The target is a carrier domain-containing protein from Acetobacteraceae.

Target sequence: MLQLAAIPSIPHLPRLRTVLCDVLGVPHAKASLDLDLAEALACDEHDRHEVVVAMDVHYGIAVRDDEVEACETIADILRLVAAKHAQERRLYN

Starting antibody Fv, with the heavy chain (HC) and light chain (LC) each numbered sequentially: VH: EVQLVESGGGLVQPGKSLKLSCEASGFTFSDYNMHWVRQAPGRGLESVAYISDDGSSTKYADAVKGRFTVSRDNAKNLLFLQMNILKSEDTAMYYCARTPLGLEYWGQGTMVTVSS VL: DIQMTQSPSSLPASLGDRVTINCQASQDIRRNLNWYQQKPGKAPKLLIYYTNALADGVPSRFSGSGSGRDSSFTISSLESEDIGSYYCQQDYRRPITFGPGTKLEIK

All structures and binding effects described here are predicted by computation, and none has been measured in the laboratory.

The first variant makes the change LC L54Y in CDR-L2, where the leucine rests against R90 in a helix of the target. The predicted outcome for binding is a large decline. No reliable pose is found for the variant, so the tyrosine's contacts are unknown. A rigid ring may be too bulky for this spot, although the leucine's contacts do little to explain so large an effect. The starting design remains the running best.

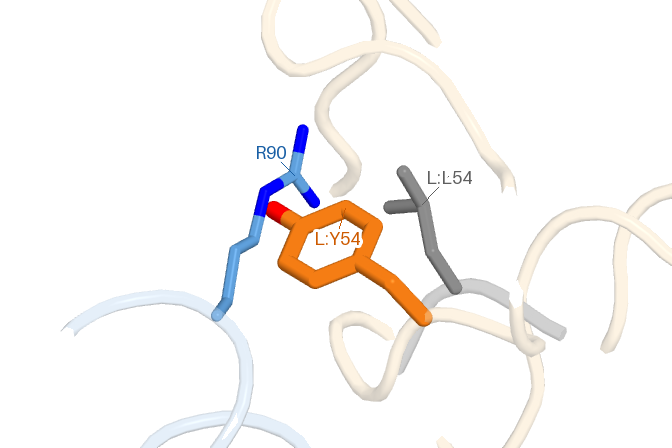
LC L54Y beside target R90, with the old side chain in gray, the new one in orange and target residues in blue. Throughout, dashed lines are the polar contacts of just the one model drawn; the text follows the consensus of the predictions, so the two can differ.

The next variant combines HC D31Y with LC R94K. HC D31, in CDR-H1, lies against target P14 and hydrogen-bonds through its backbone to target R17, while LC R94, in CDR-L3, packs and forms a salt bridge with target D34. Once these changes are made, the binder is expected to grip the target about as tightly as the running best does. The tyrosine preserves the aspartate's contacts, and the lysine keeps the salt bridge without the packing. A backbone bond and a positive charge can both survive such substitutions, which probably explains the level result. Neither change is kept.

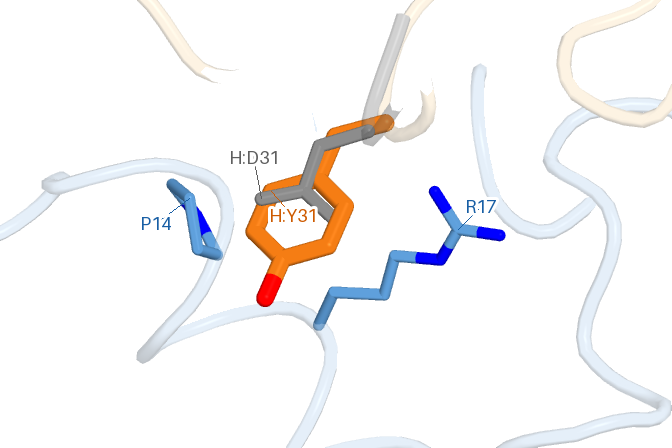
HC D31Y with target P14 and R17.

LC Y50D alters a CDR-L2 tyrosine that lies across target R79, L80 and A83. Predicted binding, given this change, drops sharply, and the variant cannot be placed on the target with confidence. An aspartate might seem a natural partner for target R79, but it is short and costly to bury. The ring's broad contact with this largely nonpolar helical surface is likely worth more than a possible charge pair. The change is discarded.

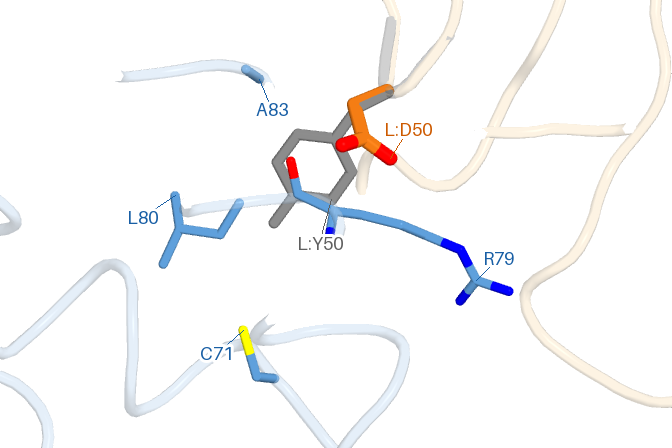
LC Y50D, laid onto the earlier design's pose, with target C71, R79, L80 and A83.

HC P100V is then paired with LC Y50S. The CDR-H3 proline touches target L33 and L78 and makes a backbone hydrogen bond to target R79, and the tyrosine covers target R79, L80 and A83. The modelled complex bearing both changes is likely far looser than with the running best, and no dependable pose emerges. Serine retains a hydroxyl but no ring, so lost packing at LC position 50 could account for the result. The valine's own effect cannot be separated, and both changes are dropped.

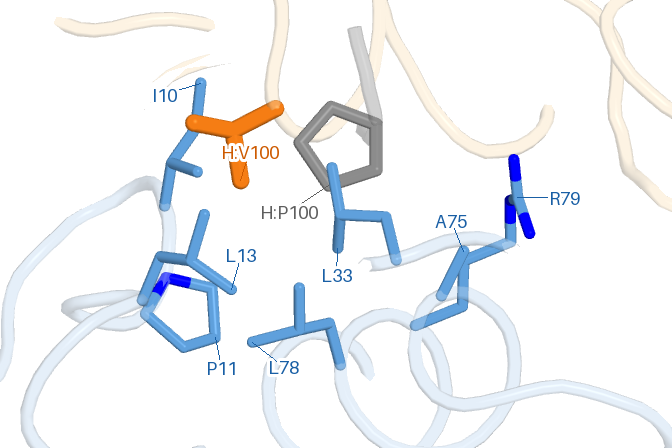
HC P100V with target I10, P11, L13, L33, A75, L78 and R79.

HC N33M replaces a CDR-H1 asparagine that only grazes target L33 and D34. The binder with this change is predicted to bind the target more avidly than the running best. The methionine packs against target L33, and HC D53 in CDR-H2 gains a hydrogen bond to target S32 and its own contact with target L33. A flexible, nonpolar side chain presumably suits the leucine better than an amide does, and may help seat this target loop against the heavy chain. The variant becomes the running best.

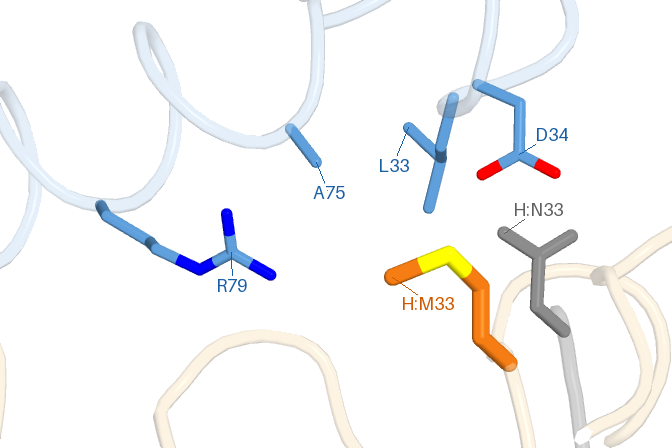
HC N33M with target L33, D34, A75 and R79.

On this background, LC Y50E replaces the tyrosine that spans target R79, L80 and A83. The computed outcome for binding is a steep decline, with no trustworthy pose. Glutamate reaches farther than aspartate yet fares similarly, which suggests that the site needs the ring's flat surface more than an acid near the arginine. The tyrosine stays.

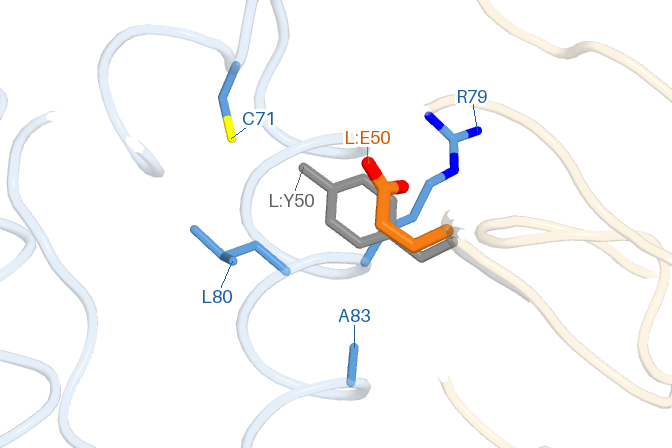
LC Y50E, superposed on the earlier design's pose, with target C71, R79, L80 and A83.

In LC R30Q/Y50E, the same tyrosine is replaced together with a CDR-L1 arginine that forms a salt bridge with target E72. With both changes made, the binder is expected to hold the target much more loosely than the running best does. Its position on the target is again unresolved. Glutamine cannot form the salt bridge, but LC Y50E alone already gives a large predicted loss, so little is learned about LC R30. Neither change is carried forward.

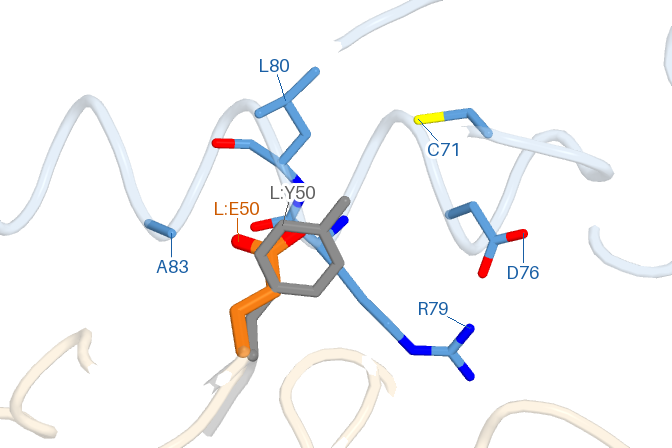
LC Y50E, placed on the earlier design's pose, with target C71, D76, R79, L80 and A83.

HC Y32F removes the hydroxyl from a CDR-H1 tyrosine that leans on target L13. Modelled binding stays about level. The phenylalanine makes the same contact, so the ring appears to do the work and the hydroxyl seems dispensable. The running best is unchanged.

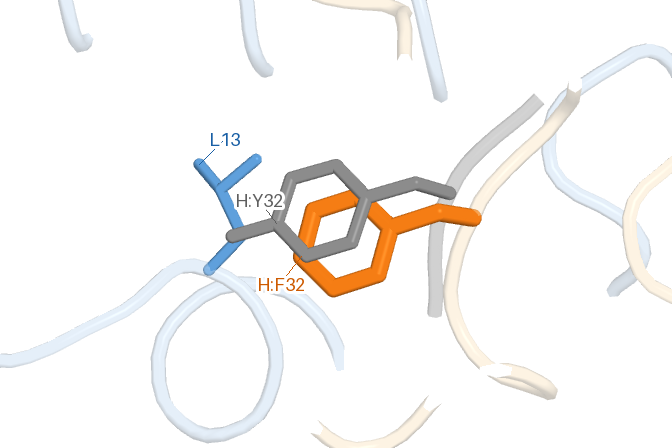
HC Y32F with target L13.

HC D31V/Y32I changes adjacent CDR-H1 residues, the aspartate that meets target P14 and R17 and the tyrosine that meets target L13. The resulting complex is predicted to be much looser than with the running best, and it has no convincing pose. Tyrosine at HC position 31 and phenylalanine at HC position 32 were tolerated, so the original side chains are not strictly required. Consecutive beta-branched residues may distort the loop, or the ring at the second position may be missed. Neither change is tested alone, and both are set aside.

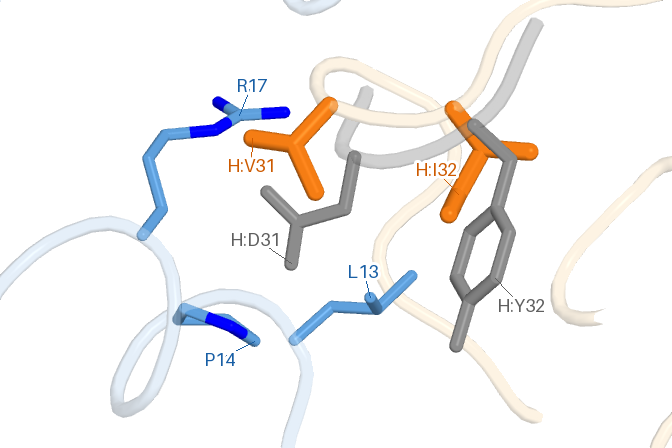
HC D31V/Y32I, laid onto the earlier design's pose, with target L13, P14 and R17.

LC Y49M changes a framework tyrosine that sits against target A82 and A83 and hydrogen-bonds to the backbone of the former. By prediction, this binder should bind about as avidly as the running best. The methionine contacts target R79 instead, while HC L101 gains packing with target L78 and LC D91 with target R79. The new contacts plausibly offset those lost, and the change is not adopted.

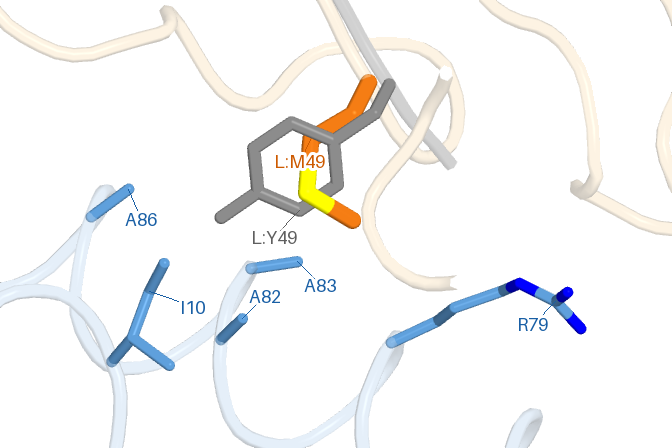
LC Y49M with target I10, R79, A82, A83 and A86.

LC L54E returns to the leucine beside target R90. The predicted outcome for binding is essentially no change. The glutamate keeps the packing and adds a salt bridge to that arginine, and HC Y50 picks up packing with target D34. A charge pair at the edge of an interface often gains little over contact with water, which may be the case here. The position seems to accept a flexible acid more readily than a bulky ring, and the leucine is retained.

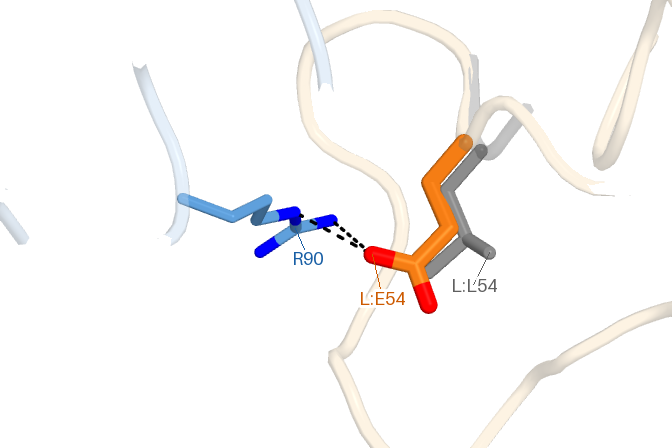
LC L54E with target R90.

LC Y92R replaces a CDR-L3 tyrosine that packs against and hydrogen-bonds to E72 in a loop of the target. Once this change is made, the binder is expected to grip the target more tightly than the running best does. The arginine keeps the packing, forms a salt bridge with target E72 and hydrogen-bonds to the backbone of target A70. LC R30 gives up its own bridge to target E72 and settles against target A70, while LC D91 gains packing with target R79. Arginine at LC position 92 seems well placed to engage both the acid and the nearby backbone. This variant, which also carries HC N33M, is the new running best.

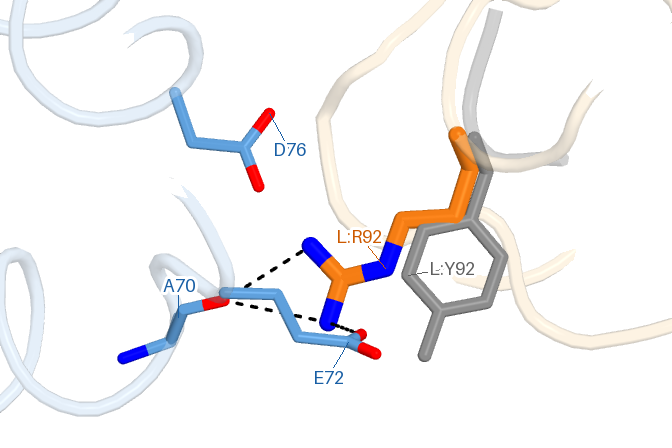
LC Y92R with target A70, E72 and D76.

The next variant joins HC P100I with LC I96Y. In the running best, the proline touches target L13 and L33 and bonds through its backbone to target R79, whereas the CDR-L3 isoleucine has no consistent contact with the target. Predicted binding, given both changes, rises. HC I100 keeps the proline's contacts and also reaches target L78, and LC Y96 hydrogen-bonds to target R79. LC D91 gains a backbone hydrogen bond to the same arginine, although HC S57 loses its bond to target D34. Fuller packing among the leucines and an added partner for the arginine could each contribute, and their shares are unknown. Both changes enter the running best.

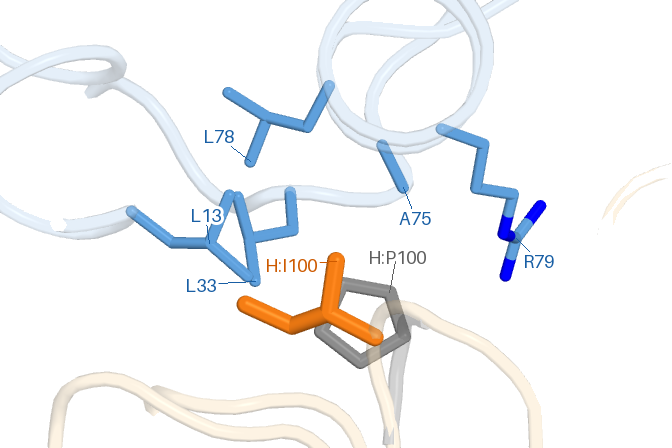
HC P100I with target L13, L33, A75, L78 and R79.

HC D31I/L101W alters the aspartate against target P14 and a CDR-H3 leucine that fits against target L13, R79 and A82. The computed complex is likely far looser than with the running best, and no pose can be assigned with confidence. Tryptophan may be too large for the leucine's space. However, a beta-branched residue at HC position 31 also appeared in an earlier variant with a large predicted loss, so either change could be responsible. Neither is kept.

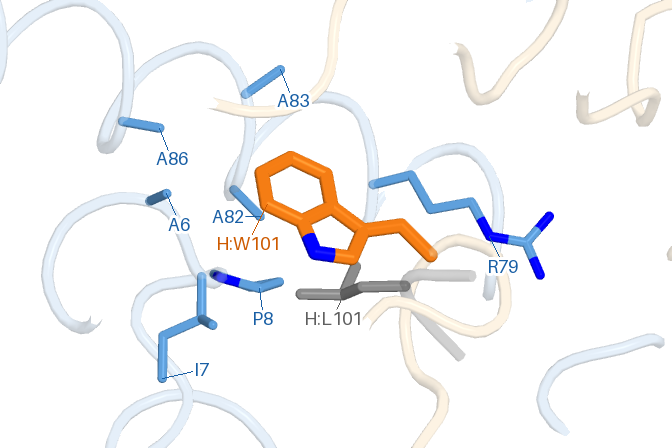
HC L101W with target A6, I7, P8, R79, A82, A83 and A86.

HC S30Y/L101Q replaces a CDR-H1 serine that only brushes target R17, along with the leucine against target L13, R79 and A82. This binder is predicted to bind much less avidly than the running best. The tyrosine finds no lasting contact, and the glutamine only skims target R79 and A82. Loss of the leucine's nonpolar packing is the likelier cause, though the pairing leaves this unproven. Both changes are discarded.

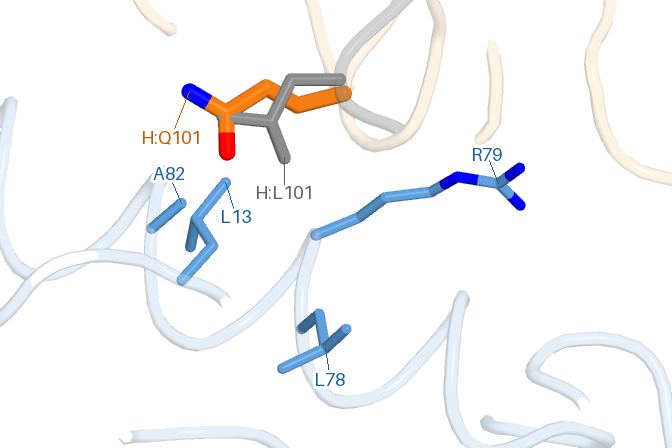
HC L101Q with target L13, L78, R79 and A82.

The best design overall carries HC N33M/P100I and LC Y92R/I96Y. It is predicted to bind far better than the starting design, with a confidently modelled interface.

Final sequence: VH: EVQLVESGGGLVQPGKSLKLSCEASGFTFSDYMMHWVRQAPGRGLESVAYISDDGSSTKYADAVKGRFTVSRDNAKNLLFLQMNILKSEDTAMYYCARTILGLEYWGQGTMVTVSS VL: DIQMTQSPSSLPASLGDRVTINCQASQDIRRNLNWYQQKPGKAPKLLIYYTNALADGVPSRFSGSGSGRDSSFTISSLESEDIGSYYCQQDRRRPYTFGPGTKLEIK

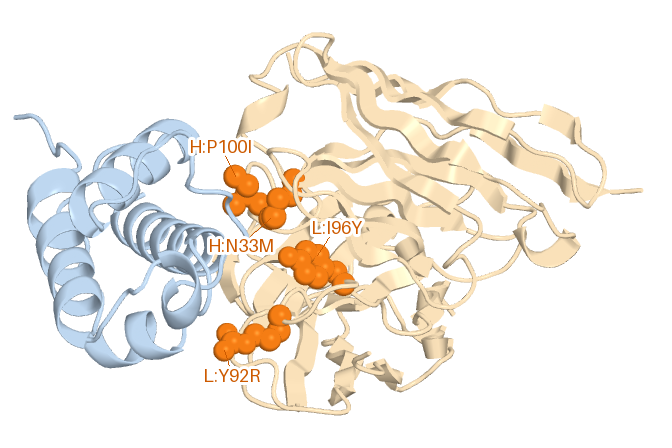
The whole final complex, with the target in pale blue, the binder in pale orange and side chains that differ from the start as orange spheres.

The predictions favor a binder that surrounds target R79 and covers the nonpolar surface beside it. That arginine is met by the acid of LC D91, a hydrogen bond from LC Y96 and the backbone of HC I100, while the ring of LC Y50 spans target R79, L80 and A83. Target L13, L33 and L78 suit medium-sized nonpolar side chains, supplied by HC M33, I100 and L101. Around this core the models favor complementary charges: LC R92 against target E72 and D76, LC R93 against target E72, a basic residue at LC position 94 against target D34, and HC D53 against target R17.

The predictions argue most clearly against replacing LC Y50 with an acid or putting tyrosine at LC position 54. On the weaker evidence of paired changes, they also disfavor serine at LC position 50, very bulky or polar residues at HC position 101, and beta-branched residues at HC positions 31 and 32. Adding a salt bridge to target R90 brings no predicted gain.